# Nanobody edits against a Geodermatophilaceae protein

The target is the mycothiol-dependent maleylpyruvate isomerase metal-binding domain-containing protein from Geodermatophilaceae.

Target sequence: MSASFPSLHELERTALAELLADLGPDAPTCCAGWTTAHLAAHLAVRDRRPDALPGYGLELLPGGEKLAWWSHRLEERMRTSTPYAEVVDQVLSGPPSWSPMALPAAAKAFNVSEFVVHHEDVRRAQPGWEPRELTREDQDALWASLGLYARRAAGKRGLVLRRSDVPDAEQRFGAGGRTVTGEPLELLLWVAGRREVARVDLA

Starting nanobody, numbered sequentially along the chain: QLQLVESGGGLVQAGGSMRLSCAASGSISALKMGWHRQAPGKQRELVAAINALGTEYDDSVKGRFTISRDNTKNTVYLQMNSLKVEDTAVYYCARLRPEYSPRPDYWGQGTQVTVSS

Computed backbone of the complex, before any changes:
């Protein structure tokens, strides 16, 4: 192949930024209490403020509420002090080279999940939204990216994820517990806490 | 709502060149933009599109037309070279619907391009 193709993360980042620009700052999202302005600021801060990152990963630990508070403060400053179109341009541009979110494969794995989930957070909040069709290759990439979200969702009880688009394919986390069945995109949404809009079967 | 105003159309002889401009009333950097055309009695067709990832062209214009933009001027351009009589149409600048947006495509008033033999 003689041409470079955008990665799933790059396609999803661009599609989400285009959708955010199209909808404007006051459209709903599936994130409770967030409009598109809140979500755009979150994404820009995530890319550009490493001091926000502990509040995203460590908020459930003792003292983590203070870390979450700081992350929220940075997001509020971005949302209220930067014109929305500029915030969306920052989302589109992605992290600067010095940002932890610009690190190669590990950051790309996290960025795939982050942008796919938040793209659905915007899409599924709009009136008349419809499920989208992803290629088998994209579903495989999402299937491979479930790990961190799924381990957190499994907790002490465990979790079995079964992808419905491939016979007999599953991933097991912990000792057992619930079985959740659906396409990899839907499984990702479910383990990421978007359970009211995720289209899965529970066993 | 973003306003789109096309300019630069007119009469040109076959083999000639013409540059269309589309001035937008606000930022286009994060938008998918493009040009459609509609010849008399025909359906509107996409000619070229541009977003942050690149450009896309209809096969009938590849190598002859170039879409570009200047985000600092909020302007999209269509450079048309080696024009043919079959390129005669009304050309519309458009904000192309992002995949999964509930809002349809929308476009300006159009500018007539007439290619004489």
């Amino acid at each position: 192949m003689s041409a470079s193709f955008p990665s799933l993360h790059e396609l999803e980042r661009t599609a989400l930024a285009e959708l955010l620009a199209d909808l404007g700052p006051d459209a709903p999202t599936c994130c409770a209490g967030w409009t598109t302005a809140h979500l755009a600021a979150h994404l820009a801060v995530r890319d550009r403020r490493p001091d926000a990152l502990p509040g995203y990963g460590l908020e459930l630990l003792p003292g983590g509420e203070k870390l979450a508070w700081w992350s929220h403060r940075l997001e509020e400053r971005m949302r209220t002090s930067t014109p929305y179109a500029e915030v969306v341009d920052q989302v589109l541009s992605g992290p600067p080279s010095w940002s932890p979110m610009a690190l190669p494969a590990a950051a790309k794995a996290f960025n795939v999940s982050e942008f796919v989930v938040h793209h659905e957070d915007v899409r599924r909040a709009q009136p008349g939204w419809e499920p989208r069709e992803l290629t088998r290759e994209d579903q495989d990439a999402l299937w491979a990216s479930l790990g961190l979200y799924a381990r957190r969702a499994a907790g002490k009880r465990g979790l079995v994820l079964r992808r419905s688009d491939v016979p007999d394919a599953e991933q097991r986390f912990g000792a057992g517990g619930r079985t959740v069945t659906g396409e990899p995109l839907e499984l990702l949404l479910w383990v990421a806490g978007r359970r009211e809009v995720a289209r899965v079967d529970l066993a | 709502q973003l306003q789109l105003v096309e300019s630069g159309g007119g009469l040109v002889q076959a083999g000639g060149s013409m540059r269309l401009s589309c001035a937008a009333s606000g930022s286009i950097s994060a938008l998918k933009m493009g040009w459609h055309r509609q010849a008399p009695g025909k359906q509107r067709e996409l000619v070229a599109a541009i977003n942050a990832l690149g450009t896309e062209y209809d096969d009938s214009v590849k190598g002859r037309f170039t879409i570009s933009r200047d985000n600092t001027k909020n302007t999209v351009y269509l450079q048309m070279n080696s024009l043919k009589v079959e390129d005669t149409a009304v050309y519309y600048c458009a904000r192309l619907r992002p995949e999964y947006s509930p809002r349809p495509d929308y476009w300006g008033q159009g500018t007539q391009v007439t290619v004489s033999s």

All structures and binding effects here are model predictions, so experiments might show something different.

## Mutant 1

Changing the binder's serine 27 to histidine and serine 29 to tyrosine seems to help predicted binding. In CDR1, Tyr29 trades serine's hydrogen bond to target Asp89 for packing against target Asp89 and Leu92. His27 bonds to that aspartate and rests on target Ala85, both of which Ser27 only grazed. Either edit could explain the gain, and this mutant becomes the working design.

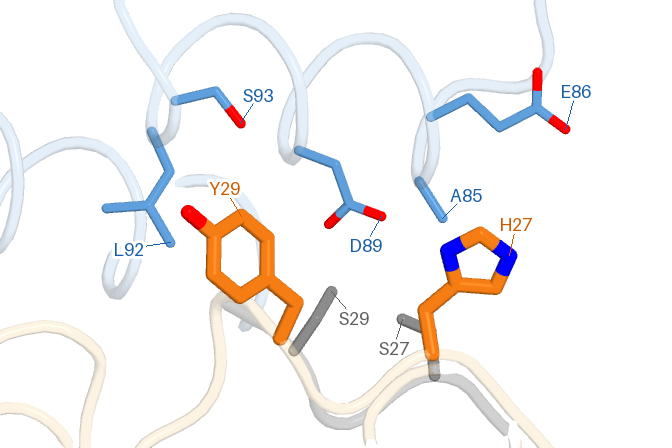
Serine 27 to histidine and serine 29 to tyrosine, old side chains gray and new ones orange, with target Ala85, Asp89 and Leu92 in blue. Each close-up shows one of several predicted models, with close polar atoms joined by dashes; the discussion ignores those that don't recur across predictions.

## Mutant 2

Our model suggests that arginine 103 to asparagine enhances recognition of the target. In CDR3, Arg103 hydrogen-bonds to the backbone of target Asp22 and Leu23. The shorter asparagine bonds to the Asp22 side chain, which may outweigh binder Leu31 losing contact with target Ala21. The edit is kept.

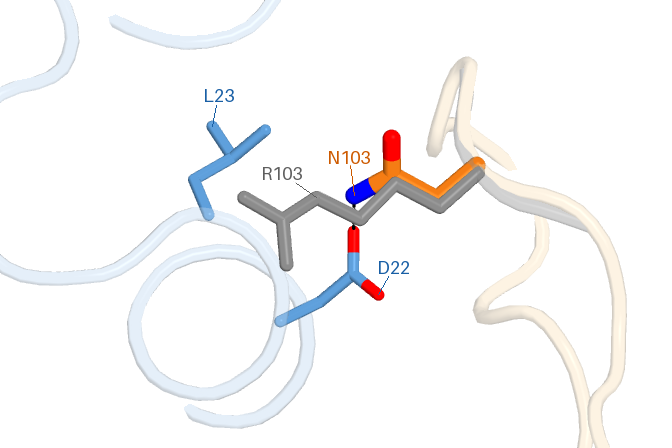
Arginine 103 to asparagine, with target Asp22 and Leu23.

## Mutant 3

Reverting histidine 27 to serine is expected to leave binding about as is. Serine gives up packing against target Ala85 and Glu86 but keeps the hydrogen bond to Asp89. That packing therefore looks dispensable, and Tyr29 probably accounts for the gain in mutant 1. The working design retains His27.

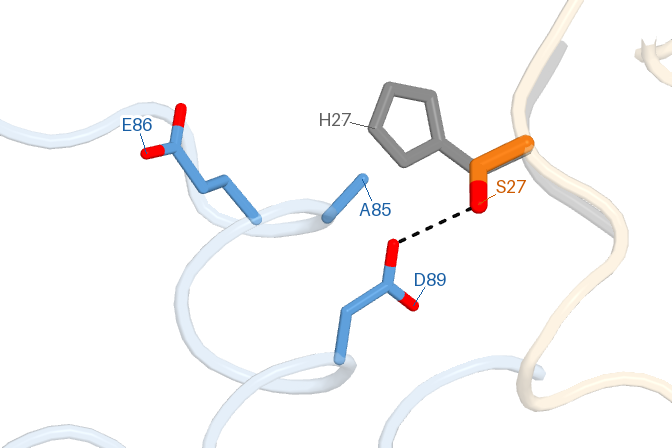
Histidine 27 to serine, with target Ala85, Glu86 and Asp89.

## Mutant 4

Together, glutamate 56 to lysine, proline 98 to alanine and proline 104 to asparagine seem to help modelled binding. Binder positions 56 and 104 make no lasting target contact before or after. Ala98 keeps proline's contacts with target Glu18 and Asp22, adds Leu19, and forms a backbone hydrogen bond to Asp22. Proline lacks a backbone NH to donate, a plausible explanation, though no edit is tested alone. All three are carried forward.

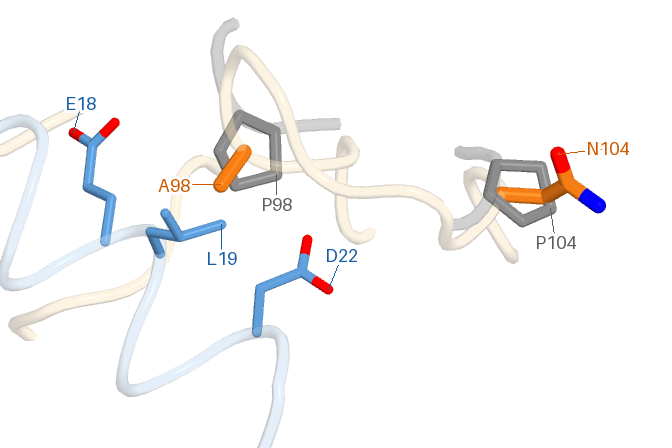
Proline 98 to alanine and proline 104 to asparagine, with target Glu18, Leu19 and Asp22.

## Mutant 5

Our model suggests that combining alanine 30 to arginine, asparagine 51 to histidine and alanine 98 to phenylalanine greatly hinders recognition. The original residues all lie close to target Glu18, so larger ones may crowd its helix. The mutant cannot be placed reliably, leaving the cause uncertain, and it is dropped.

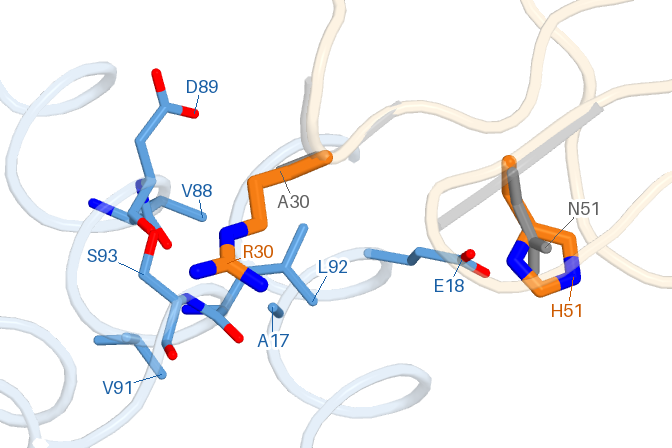
Alanine 30 to arginine and asparagine 51 to histidine, overlaid on the working design's pose near target Glu18, Val88 and Asp89.

## Mutant 6

Leucine 96 to tyrosine with tyrosine 100 to alanine is expected to leave binding much the same. Either residue at binder position 96 only brushes target Asp22. Tyr100 lies against target His119, Arg123 and Arg132, whereas alanine reaches only Arg123, and some packing elsewhere disappears too. The contacts do not explain why this costs so little. Neither edit is kept.

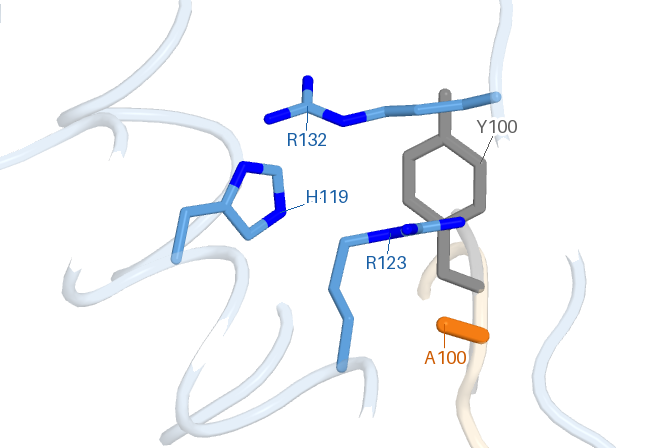
Tyrosine 100 to alanine, with target His119, Arg123 and Arg132.

## Mutant 7

Changing tyrosine 29 to tryptophan, leucine 53 to phenylalanine and tyrosine 100 to arginine seems to hurt predicted binding badly. Both new aromatic residues keep their predecessors' contacts, and Trp29 adds target Ser93. Arg100 replaces tyrosine's packing with a positive charge beside target Arg123. Repulsion is a likely cause, though the larger rings may contribute. The working design stands.

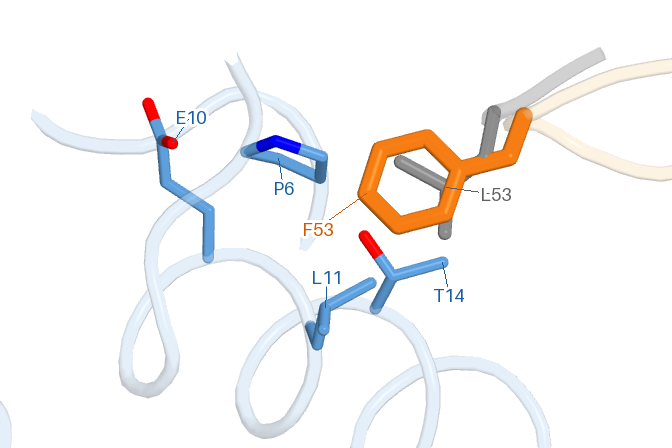
Leucine 53 to phenylalanine, with target Pro6, Leu11 and Thr14.

## Mutant 8

Our model suggests that arginine 95 to histidine, alanine 98 to methionine and glutamate 99 to tyrosine together strongly hinder recognition. His95 offers target Asp22 only a hydrogen bond in place of a salt bridge. Met98 keeps its backbone bond to that aspartate but stops packing against it, and position 99 loses a faint contact with target Leu19. A looser hold on the aspartate may be responsible. The edits are discarded.

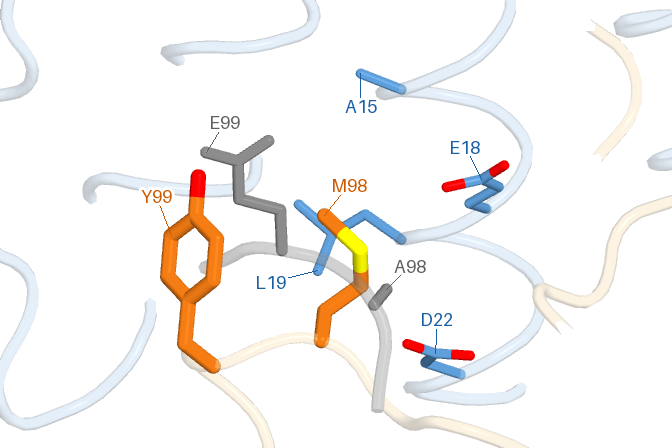
Alanine 98 to methionine and glutamate 99 to tyrosine, with target Glu18, Leu19 and Asp22.

## Mutant 9

Asparagine 51 to leucine is expected to weaken binding sharply. In CDR2, Asn51 packs against target Glu18 and hydrogen-bonds to it. Leucine has no stable target contact, and the binder adopts a different pose. Since the side chains are similar in size, the polar amide appears to be what matters. Asn51 stays.

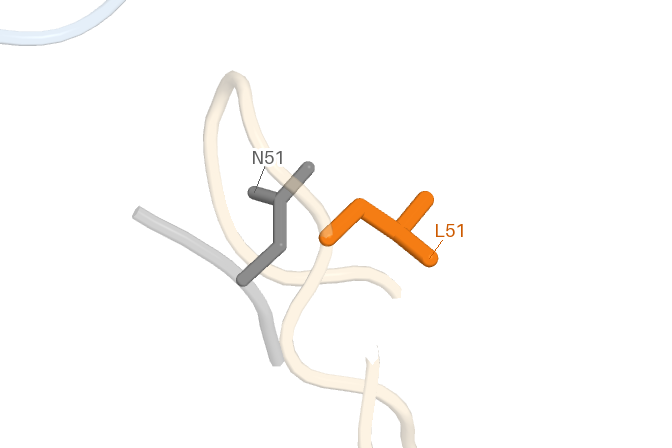
Asparagine 51 to leucine, with the earlier binder overlaid on the new pose and no target residue near enough to draw.

## Mutant 10

Pairing tyrosine 29 to threonine with alanine 98 to serine seems to hurt computed binding severely. Thr29 still meets target Asp89 but no longer reaches Leu92. Ser98 keeps the backbone bond to target Asp22 but loses Glu18, while binder Asn103 loses a hydrogen bond to the aspartate. Poorer packing in either loop could be to blame, and neither edit is adopted.

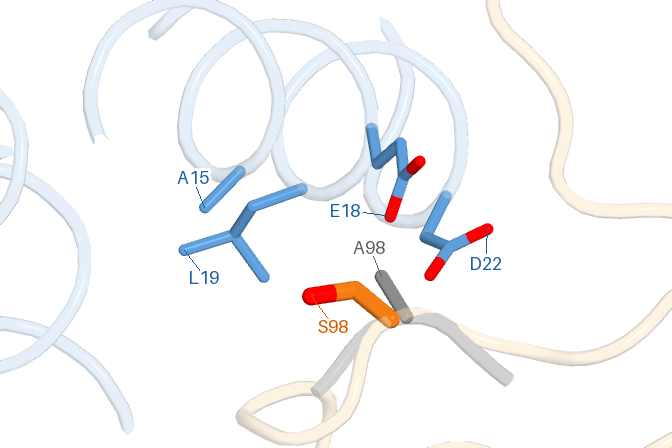
Alanine 98 to serine, with target Glu18, Leu19 and Asp22.

## Mutant 11

Our model suggests that tyrosine 29 to asparagine, alanine 30 to lysine and alanine 52 to valine together greatly hinder recognition. In the working design, all three positions touch or graze target Leu92. Removing the ring while enlarging both alanines may spoil that fit, but there is no trustworthy pose to check. The mutant is set aside.

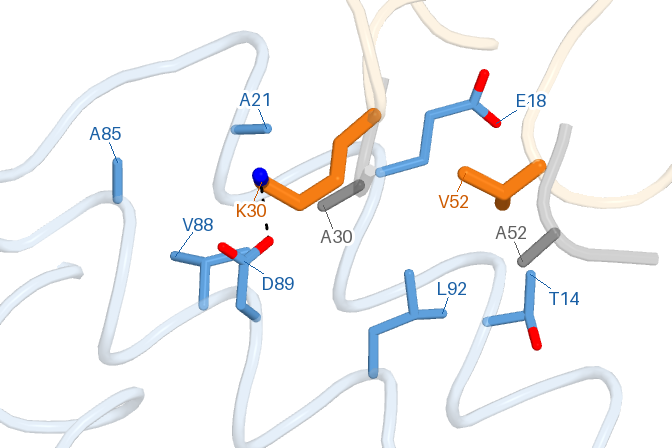
Alanine 30 to lysine and alanine 52 to valine, with target Glu18, Asp89 and Leu92.

## Mutant 12

Changing tyrosine 29 to arginine, leucine 31 to tyrosine and leucine 53 to alanine is expected to weaken binding greatly. Arg29 keeps contact with target Leu92 and gains a salt bridge to Asp89, while Tyr31 adds a hydrogen bond to the backbone of target Ala21. However, Ala53 loses target Pro6 and Leu11, and binder Arg95 loses its salt bridge to target Asp22. These losses may outweigh the new polar contacts. The working design is unchanged.

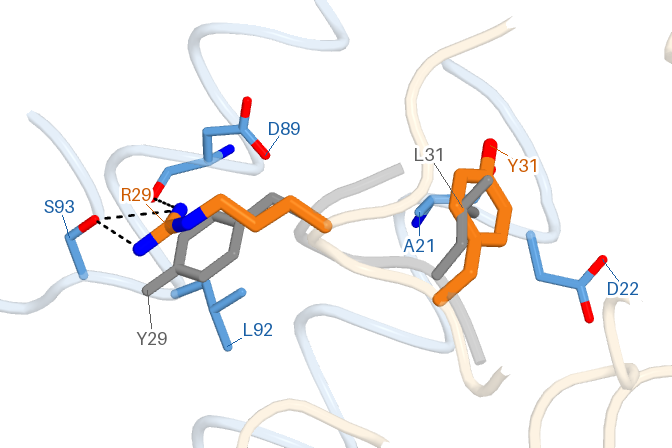
Tyrosine 29 to arginine and leucine 31 to tyrosine, with target Ala21, Asp89, Leu92 and Ser93.

## Mutant 13

The alanine 98 to valine edit seems to hurt predicted binding. Valine still sits against target Glu18, Leu19 and Asp22, but the backbone hydrogen bond is gone, and binder Leu31, Asn51 and Tyr100 each lose some packing. Its branched side chain may push the loop out of position. Ala98 stays.

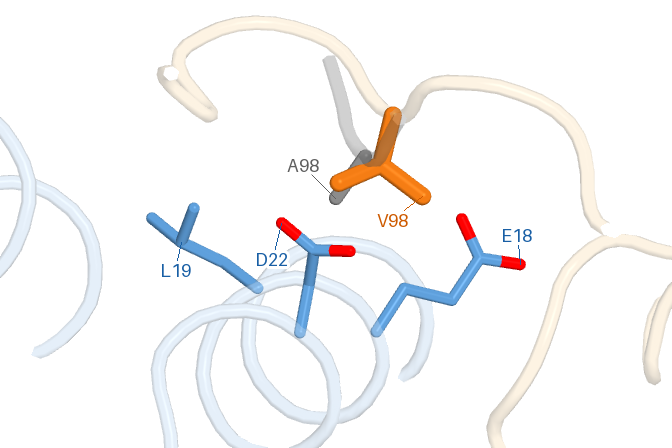
Alanine 98 to valine, with target Glu18, Leu19 and Asp22.

## Mutant 14

Our model suggests that histidine 27 to alanine hinders recognition of the target. Alanine only skims target Ala85 and Asp89, losing both histidine's packing and its hydrogen bond. Serine keeps that bond and is tolerated in mutant 3, so the bond is probably the important loss. His27 is retained.

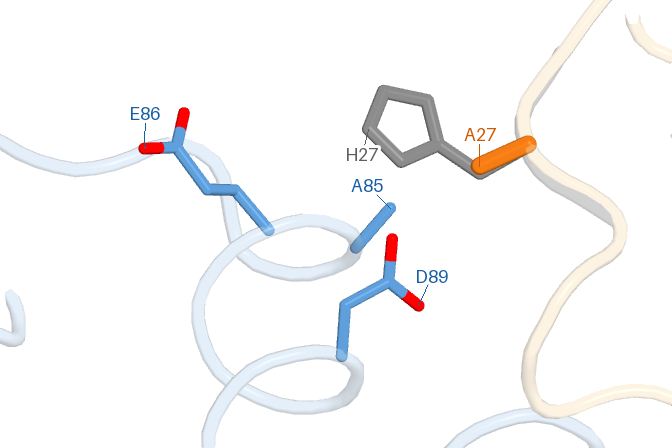
Histidine 27 to alanine, with target Ala85, Glu86 and Asp89.

## Mutant 15

Alanine 30 to leucine is expected to weaken binding severely. Ala30 lightly touches the target helices bearing Ala21 and Asp89. Leucine packs against both, but binder His27 loses its bond to target Asp89 and binder Leu53 leaves target Pro6. The extra bulk probably displaces other parts of the interface, and the edit is dropped.

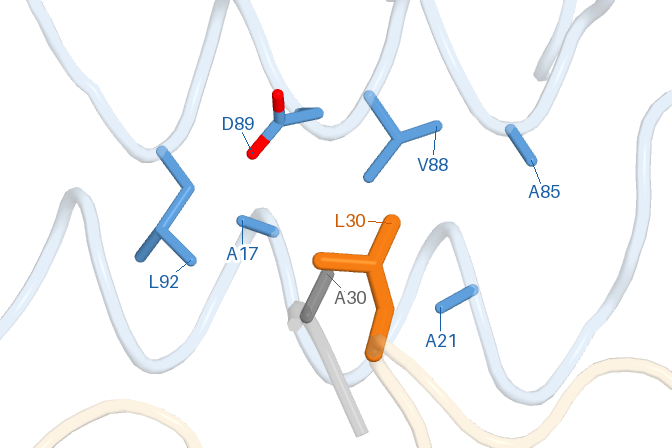
Alanine 30 to leucine, with target Ala21, Ala85, Val88 and Asp89.

## Mutant 16

Together, tyrosine 29 to arginine, leucine 53 to isoleucine and arginine 97 to threonine seem to hurt modelled binding. Arg29 preserves packing against target Asp89 and Leu92 and bonds to Ser93, while position 97 remains at the fringe of target Asp22. Ile53 keeps target Thr14 but loses Pro6 and Leu11, a possible cause shared with mutant 12. None of these edits is kept.

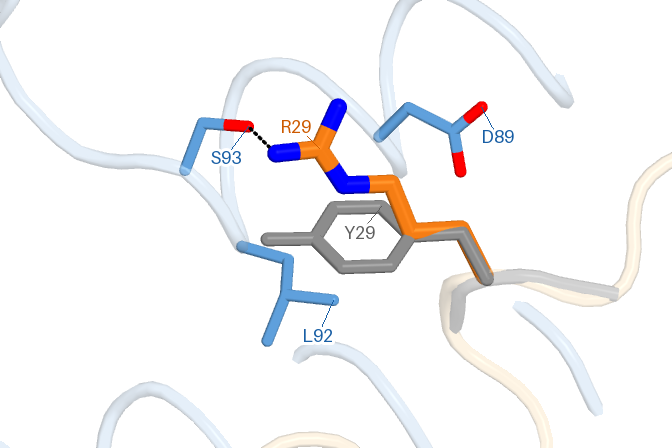
Tyrosine 29 to arginine, with target Asp89, Leu92 and Ser93.

## The resulting design

Mutant 4 is the best overall and is predicted to bind far better than the start. It carries His27, Tyr29, Lys56, Ala98, Asn103 and Asn104.

Final sequence: QLQLVESGGGLVQAGGSMRLSCAASGHIYALKMGWHRQAPGKQRELVAAINALGTKYDDSVKGRFTISRDNTKNTVYLQMNSLKVEDTAVYYCARLRAEYSPNNDYWGQGTQVTVSS

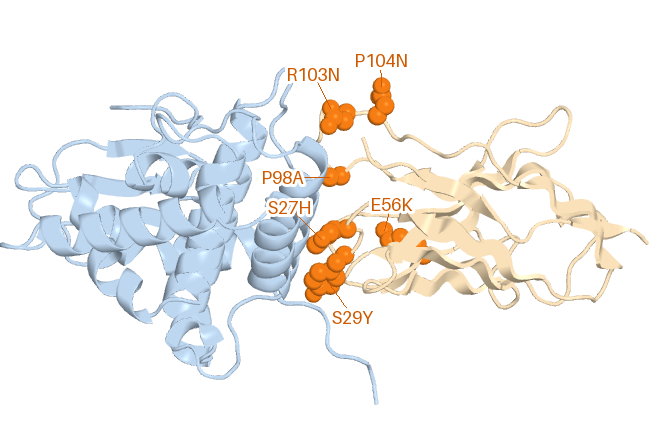
The final complex, with the target pale blue, the binder pale orange and side chains that differ from the start as orange spheres.

## What this target wants

The predictions favor polar partners for the target's acidic residues. Target Asp22 takes a salt bridge from binder Arg95 and hydrogen bonds from Ser101, Asn103 and the backbone of Ala98. Target Glu18 pairs with binder Asn51, and target Asp89 with histidine or serine at binder position 27.

Around these bonds, the model favors binder Tyr29 against target Leu92 and, less certainly, binder Leu53 against target Pro6 and Leu11. Binder positions 30 and 98 fare best with alanine among the residues tried, while the Tyr100 ring appears dispensable.

The clearest things to avoid are bulk at binder position 30, branching at 98 and loss of hydrogen bonding at 27 or 51. Combined edits also argue, more tentatively, against removing the Arg95 salt bridge or placing a positive charge beside target Arg123.